# Antibody variants against ribonuclease VapC

The target is ribonuclease VapC: MADRLLLDTCAMIWLSQGEPVADAAMAAIDAVEAAGEPISLSVMSAWELGLLVATGRIASTKPPLRWFQDFVAAADVTVEAVTADILIASSCLPAPVHGDPMDRILIATAREHDLTIVTRDRAILAYGEAGHVRTLAC

The starting antibody Fv, numbered sequentially along each chain: VH: QVQLVQSGAEVKKPGASVKVSCKASGYIGLFDDIHWVRQAPGQGLEWMGYIRFRSGKTKYNEKFKGKATMTSDTSASTAYMELSSLRSDDTAVYYCARKNLARILALLYWGQGTTVTVSS VL: DIVMTQSPSTLSASVGDRVTITCKASQSISDWLAWYQQKPGKAPKLLISDATTLQSGVPSRFSGSGSGTEFTLTISSLQPDDFATYFCQQGYSRPYTFGQGTKLEIK

This is the structural model for those sequences.
Amino acid sequence: MADRLLLDTCAMIWLSQGEPVADAAMAAIDAVEAAGEPISLSVMSAWELGLLVATGRIASTKPPLRWFQDFVAAADVTVEAVTADILIASSCLPAPVHGDPMDRILIATAREHDLTIVTRDRAILAYGEAGHVRTLAC
Amino acid sequence: QVQLVQSGAEVKKPGASVKVSCKASGYIGLFDDIHWVRQAPGQGLEWMGYIRFRSGKTKYNEKFKGKATMTSDTSASTAYMELSSLRSDDTAVYYCARKNLARILALLYWGQGTTVTVSS
Amino acid sequence: DIVMTQSPSTLSASVGDRVTITCKASQSISDWLAWYQQKPGKAPKLLISDATTLQSGVPSRFSGSGSGTEFTLTISSLQPDDFATYFCQQGYSRPYTFGQGTKLEIK
């Protein structure tokens, strides 16, 4: 069974722009697609995308909501809700404690749904090396 | 630069099948879809479905389920559409088309079209 | 299925005229609408995406407007190269249906 995947916001952005990603990430995405399994994205990625555009951290030729919707439709992804269970779990993650609230919510989402996080974020990758969540560098 | 080159015109008898090819050049990303659109003589355009090139995942217009079968061969950079049990009303030009990933609706790159003629 | 209805079906006009083609959707499609130009024997060519966004290389005399259920394509000053058939297409919900087409003919 192919590992089910959860994209972080940056991975979503790069994939939506057609940017090449690491061969291992490409192979993992191909395997999930071939198995007929959806790729997951946290609803918090919509918030992060909106903030990145609003603060000028990334350029956009279209409104952030349209960008998010276009990607969800194109990649046929499942948008994972942020539930009370996930929020509380994000506050209680095993040590060493990850400081960024958005990363904690993403990690808790992955743990709740048994997903592998596709990311370039060094802190998330290090947390994965500690064995607390599965990760895949992209 | 993306280009789509389709196979040549076909003349078939009723009951036969035909397989139209669409060769893509350029970079093919993880979520690139090849759409198929038909146009009967003197008629408008009709969306038939798409295939996700790399994974082979398909979405069909219900009207064409059982009539059309879409496949892809990533090693040959080619998508295929097979039409089965041909009837005279399957006579049409069949286009493949590809969107820019940034815009789900916009079919930016089109093949030149393949004319399929079904006659007795 | 979302039905896309274009009007008029045929439009006769002269070089220099301002022409407007309309496209109505049977339900709201937000701004998920594209316009295409097709000349005889040729594949359709994308003119406008997202109801209003002009594609690179398309003359500025073409413009699109509308949202929801009503959309227009406007050619501000018709040129000889613009005599063709025009199609709208919605991308909101599969199947991604086209309008029936508007044939723009020289008067």
């Amino acid at each position: 069974m192919a590992d089910r995947l959860l994209l972080d916001t940056c991975a979503m952005i790069w994939l939506s722009q057609g940017e090449p990603v690491a061969d291992a990430a490409m192979a993992a995405i191909d395997a999930v697609e071939a198995a007929g399994e959806p790729i997951s994205l946290s609803v918090m990625s919509a918030w992060e995308l909106g903030l990145l555009v609003a603060t000028g951290r990334i350029a956009s030729t279209k409104p952030p909501l349209r960008w998010f919707q276009d990607f969800v439709a194109a990649a046929d992804v499942t948008v994972e809700a942020v539930t009370a269970d996930i929020l509380i779990a994000s506050s209680c993650l095993p040590a060493p404690v990850h400081g960024d609230p958005m990363d904690r919510i993403l990690i808790a989402t992955a743990r709740e749904h048994d997903l592998t996080i596709v990311t370039r974020d060094r802190a998330i990758l290090a947390y994965g090396e500690a064995g607390h969540v599965r990760t895949l560098a992209c | 630069q993306v280009q789509l080159v389709q196979s040549g015109a076909e003349v078939k008898k009723p009951g036969a099948s035909v397989k139209v090819s669409c060769k893509a050049s350029g970079y093919i990303g993880l979520f690139d879809d090849i759409h198929w659109v038909r146009q009967a003589p003197g008629q408008g355009l009709e969306w038939m479905g798409y295939i996700r090139f790399r994974s082979g995942k398909t979405k069909y217009n219900e009207k064409f389920k059982g009539k059309a079968t879409m496949t892809s061969d990533t090693s040959a950079s080619t998508a295929y559409m097979e039409l089965s049990s041909l009837r005279s009303d399957d006579t049409a030009v069949y286009y493949c088309a590809r969107k820019n990933l940034a815009r789900i609706l916009a079919l930016l790159y089109w093949g030149q079209g393949t004319t399929v003629t079904v006659s007795s | 299925d979302i039905v896309m209805t274009q009007s008029p079906s045929t439009l006769s006009a002269s070089v220099g005229d301002r022409v407007t083609i309309t496209c109505k959707a049977s339900q709201s499609i937000s701004d998920w609408l594209a316009w295409y130009q097709q000349k005889p024997g040729k594949a359709p060519k994308l003119l406008i995406s997202d109801a209003t966004t002009l594609q690179s290389g398309v003359p500025s005399r073409f413009s699109g407007s509308g949202s929801g259920t009503e959309f227009t394509l406007t050619i501000s000053s018709l040129q000889p190269d613009d005599f063709a058939t025009y199609f709208c297409q919605q991308g909101y919900s599969r199947p991604y249906t086209f309008g029936q087409g508007t044939k723009l003919e020289i008067k």

All structures and binding outcomes here are computed predictions, and none comes from an experiment.

## Around target R66, E33 and M26

Q: What does light-chain D31E do to binding?

A: It weakens predicted binding relative to the parent, meaning the best design so far. Light-chain D31 forms a salt bridge with target R66. Glutamate keeps the charge but gives no reliable pose, so its extra length may fit poorly.

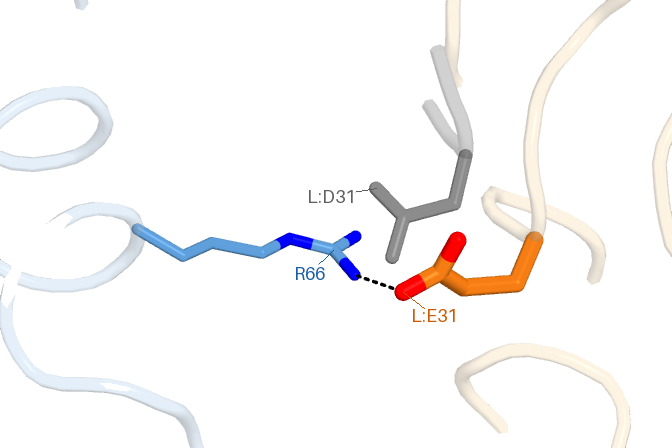
Light-chain D31E beside target R66, with the old side chain gray, the new one orange and target residues blue. Only one of the repeated predictions is pictured each time, with dashes for its possible hydrogen bonds; the text goes by what most predictions agree on, which may be fewer bonds.

Q: Does the heavy-chain S55R variant gain or lose affinity?

A: It loses predicted affinity. The small serine rests against target E33. Arginine might seem a natural partner for that acid, but the complex cannot be modelled with confidence, leaving the cause uncertain.

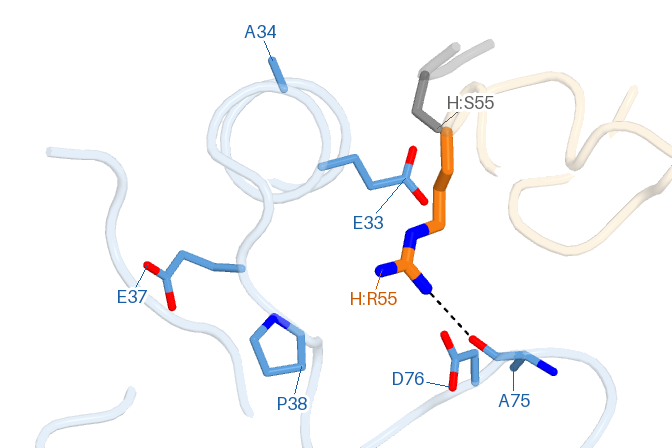
Heavy-chain S55R with target E33, A34, E37 and D76.

Q: What's the binding outcome of heavy-chain L30A?

A: A predicted improvement, and this variant becomes the parent. Leucine and alanine both lie against target M26 and I29, so the contacts do not explain the gain. The smaller side chain may simply fit more easily.

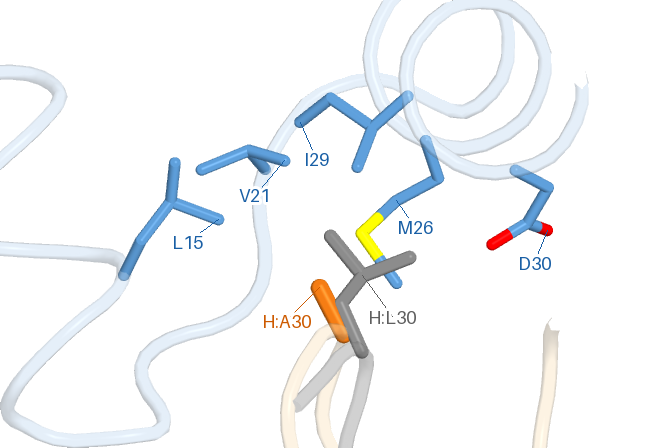
Heavy-chain L30A with target M26, I29 and their neighbors.

Q: The light-chain D50K variant binds better than the parent. Agree or disagree?

A: Disagree; it is predicted to bind far worse. Light-chain D50 forms a salt bridge with target R66. Lysine would replace that attraction with repulsion, a plausible cause, although the variant has no dependable pose.

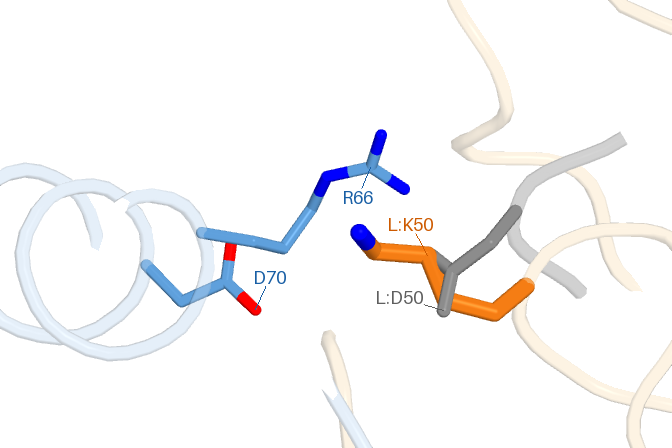
Light-chain D50K with target R66 and D70.

Q: What does light-chain G91Y do to binding?

A: It greatly strengthens predicted binding and is carried forward. Glycine makes no lasting contact, and tyrosine only grazes target R66. Elsewhere, heavy-chain L101 gains packing against target S16, while heavy-chain A102 gains a backbone-to-backbone hydrogen bond with S16 and contact with target Q17. The ring may act indirectly by supporting CDR-H3.

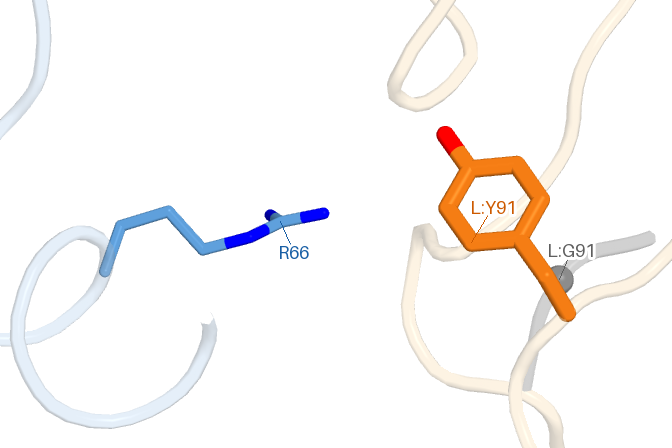
Light-chain G91Y with target R66.

## The hydrophobic patch and target D30

Q: Does the heavy-chain F31H variant gain or lose affinity?

A: It loses affinity in the model. Phenylalanine nestles among target L15, I29, E33, I39, F71 and A75. Histidine keeps only L15, F71 and A75, suggesting that a smaller, more polar ring suits this mostly greasy patch less well. Heavy-chain K57 also loses its salt bridge to target E33, though new hydrogen bonds form elsewhere.

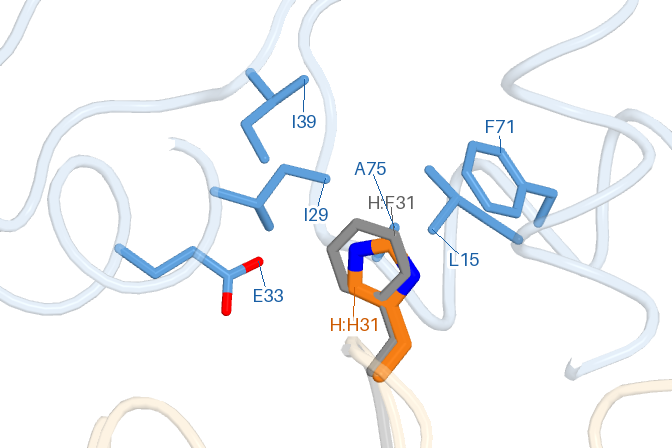
Heavy-chain F31H with target L15, I29, E33, I39, F71 and A75.

Q: What's the binding outcome of heavy-chain R54E?

A: A large predicted reduction. Arginine lies against target M26 and D30 and forms a salt bridge with D30. Glutamate puts a negative charge beside that aspartate, probably repelling it.

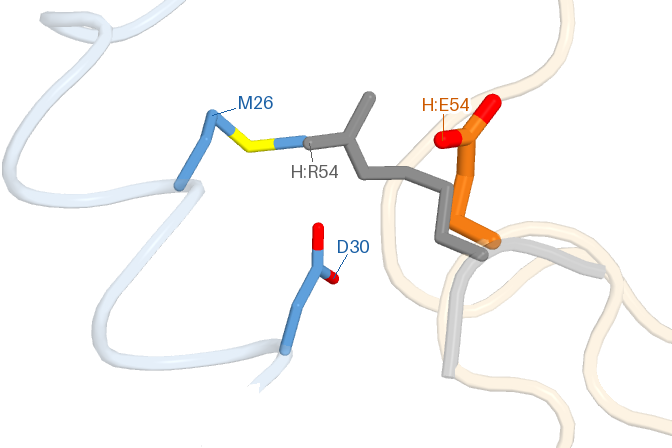
Heavy-chain R54E with target M26 and D30.

## The helix bearing target R66 and D70

Q: The light-chain D31Q variant binds better than the parent. Agree or disagree?

A: Disagree; its computed binding is far worse. The salt bridge to target R66 dwindles to a faint touch, and CDR-H3 loses contacts with target S16 and K62. Since glutamate also fell short, both the charge and the length of aspartate appear to matter.

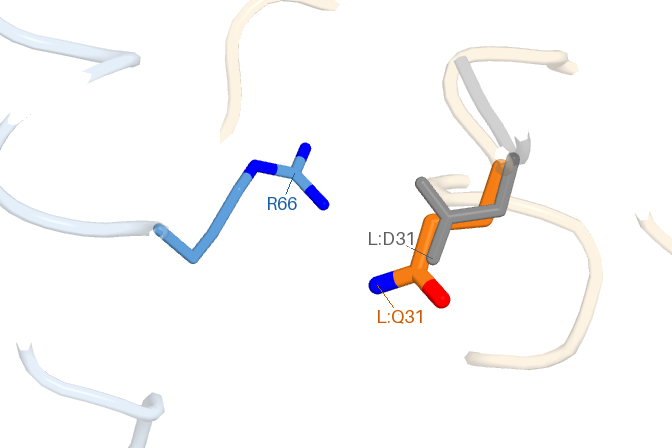
Light-chain D31Q with target R66.

Q: What does light-chain Y91E do to binding?

A: It sharply weakens predicted binding. Tyrosine brushes target R66, whereas glutamate finds no stable partner despite its complementary charge. Heavy-chain L101 leaves target S16, heavy-chain R103 loses its backbone hydrogen bond to target K62, and light-chain D50 loses packing against R66. This again suggests a supporting role for the ring.

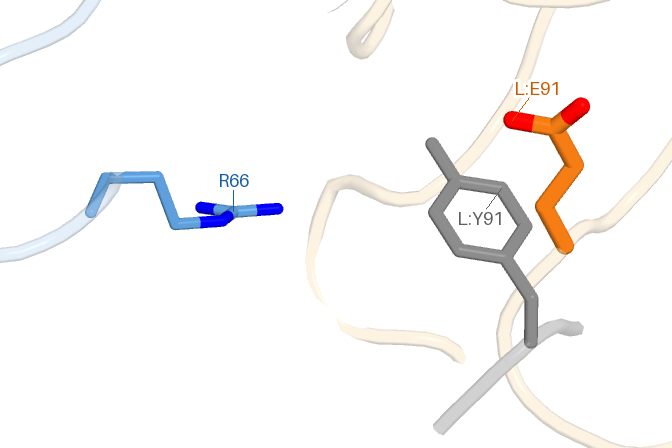
Light-chain Y91E with target R66.

Q: Does the heavy-chain L105Y variant gain or lose affinity?

A: It is expected to lose affinity. Leucine sits against target D70, while tyrosine meets target A74 instead, and heavy-chain L101 loses contact with target S16. The larger side chain may disturb how CDR-H3 sits.

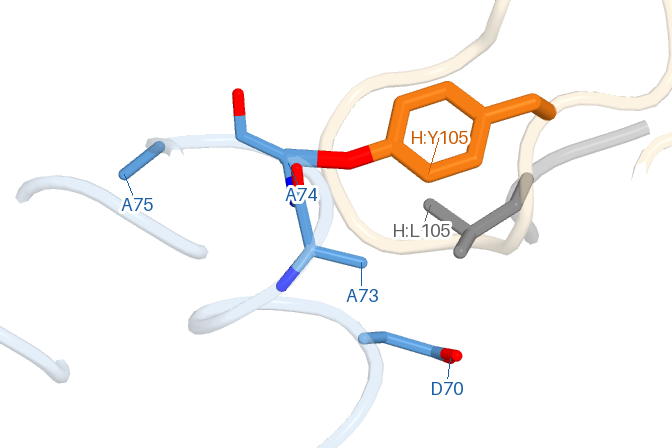
Heavy-chain L105Y with target D70, A73, A74 and A75.

## The helix bearing target M26, D30 and E33

Q: What's the binding outcome of heavy-chain R54L?

A: A large reduction in modelled binding. Leucine touches target D30, E33 and A34 but cannot replace arginine's salt bridge to D30. The antibody shifts, with CDR-H1 trading contacts at target G18, P20 and M26 for D30 and E33. The bridge may help hold the pose in place.

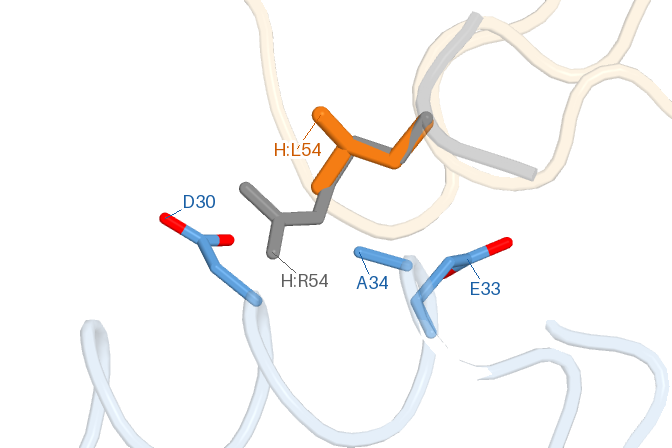
Heavy-chain R54L with target D30, E33 and A34, the parent overlaid on the new pose.

Q: The heavy-chain A30F variant binds better than the parent. Agree or disagree?

A: Disagree; it is predicted to bind much worse. In this parent, alanine contacts only target M26, and phenylalanine adds L15, V21 and I29. However, heavy-chain Y27 loses target P20, and heavy-chain R54 loses M26. With alanine also outranking leucine, bulk here seems to cost more than the extra contact repays.

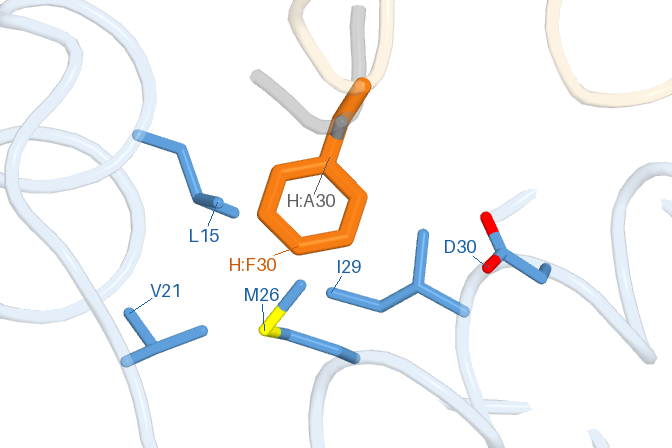
Heavy-chain A30F with target L15, V21, M26, I29 and D30.

Q: What does heavy-chain S55N do to binding?

A: It greatly weakens computed binding. Asparagine hydrogen-bonds to target E33, which serine merely leans on, but heavy-chain K57 loses its salt bridge to E33. The new bond may displace a more valuable interaction.

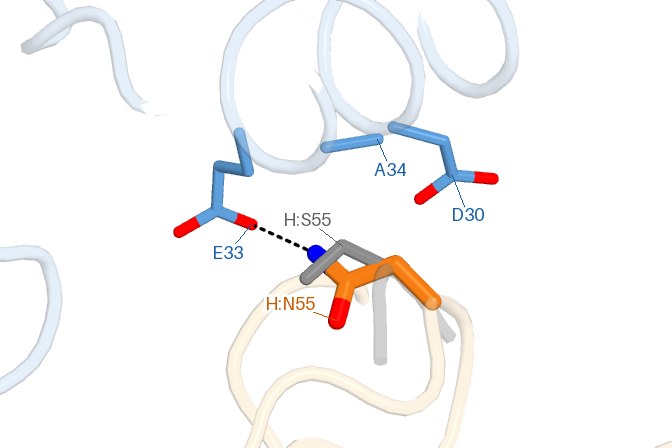
Heavy-chain S55N with target D30, E33 and A34.

## The CDR-H2 and CDR-H3 contacts

Q: Does the heavy-chain L105N variant gain or lose affinity?

A: It loses predicted affinity. Leucine's packing against target D70 becomes a hydrogen bond, and heavy-chain L101 parts from target S16. Tyrosine cost the same S16 contact, so leucine's shape may help position the loop.

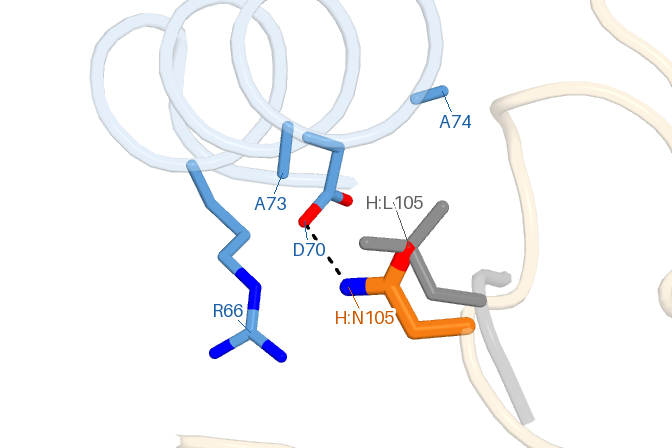
Heavy-chain L105N with target R66, D70, A73 and A74.

Q: What's the binding outcome of heavy-chain R52E?

A: A steep predicted reduction. Arginine makes a salt bridge with target E33 and a hydrogen bond to the backbone of target A74. Glutamate makes neither, and its charge probably repels the nearby E33.

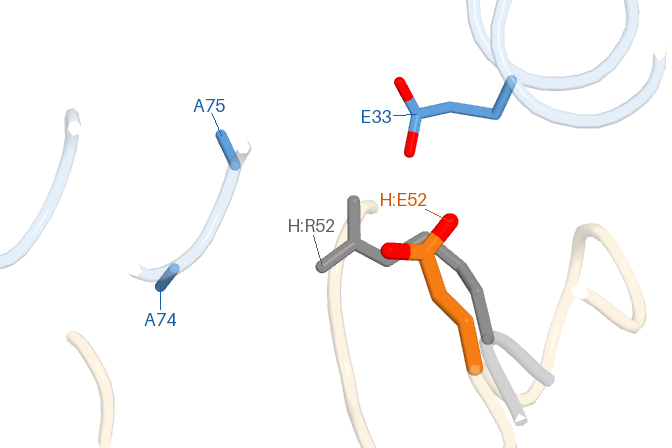
Heavy-chain R52E with target E33, A74 and A75.

Q: The heavy-chain R54P variant binds better than the parent. Agree or disagree?

A: Disagree; it is expected to bind far worse. Proline cannot make arginine's salt bridge to target D30, and it restricts the backbone. No trustworthy pose emerges, but the lost positive charge is common to every replacement tried here.

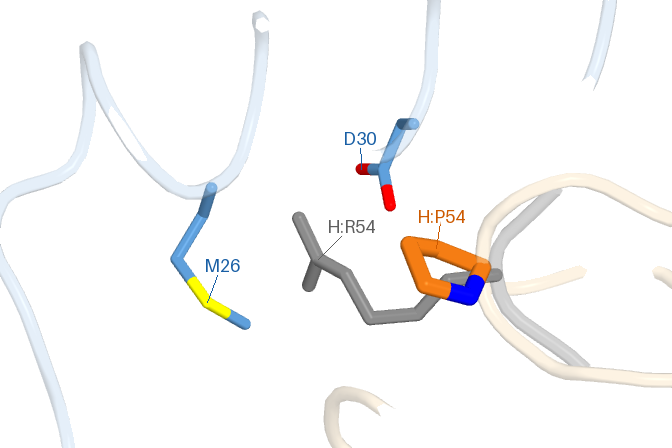
Heavy-chain R54P with target M26 and D30, the variant overlaid on the parent's pose.

Q: What does heavy-chain I104G do to binding?

A: It strengthens predicted binding and is kept. Isoleucine only skims target K62, and glycine lightly touches K62 and D70. Heavy-chain L101 gains a backbone hydrogen bond to K62 and packing against D70. Meanwhile, heavy-chain R103 loses its bond to K62, and heavy-chain Y27 and A102 lose contact with target P20 and Q17, respectively. Glycine's flexibility may let CDR-H3 settle more favorably overall.

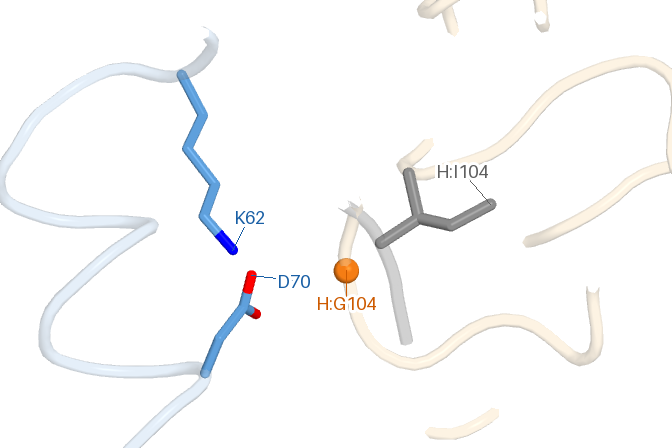
Heavy-chain I104G with target K62 and D70.

## The whole interface

The best design combines heavy-chain L30A+I104G with light-chain G91Y. It is predicted to bind far better than the start, and its interface is modelled with confidence.

Its sequence: VH: QVQLVQSGAEVKKPGASVKVSCKASGYIGAFDDIHWVRQAPGQGLEWMGYIRFRSGKTKYNEKFKGKATMTSDTSASTAYMELSSLRSDDTAVYYCARKNLARGLALLYWGQGTTVTVSS VL: DIVMTQSPSTLSASVGDRVTITCKASQSISDWLAWYQQKPGKAPKLLISDATTLQSGVPSRFSGSGSGTEFTLTISSLQPDDFATYFCQQYYSRPYTFGQGTKLEIK

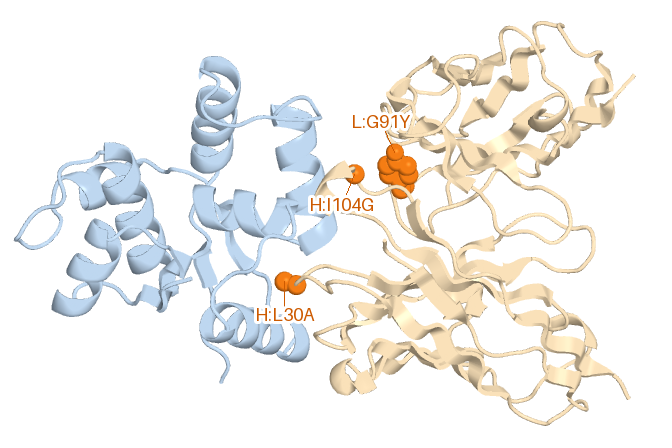
The final complex, with the target pale blue, the antibody pale orange and side chains that differ from the start as orange spheres.

The predictions favor a hydrophobic anchor flanked by complementary charges. Heavy-chain F31 covers target L15, I29, I39, F71 and A75. Basic side chains meet the target's acids: heavy-chain R52 pairs with E33, heavy-chain R54 with D30, heavy-chain K57 with E33 and D76, and light-chain R94 with D76, although K57 and R94 were never varied. Target R66 is best served by the aspartates at light-chain 31 and 50.

Around these contacts, the models prefer small residues at heavy-chain 30, 55 and 104, leucine at heavy-chain 105 and tyrosine at light-chain 91. The choices at 104, 105 and 91 probably help seat CDR-H3 against target S16, K62 and D70. The predictions argue against removing or reversing the paired charges, making the anchor more polar, or adding bulk or hydrogen bonds at the expense of a neighbor's contacts.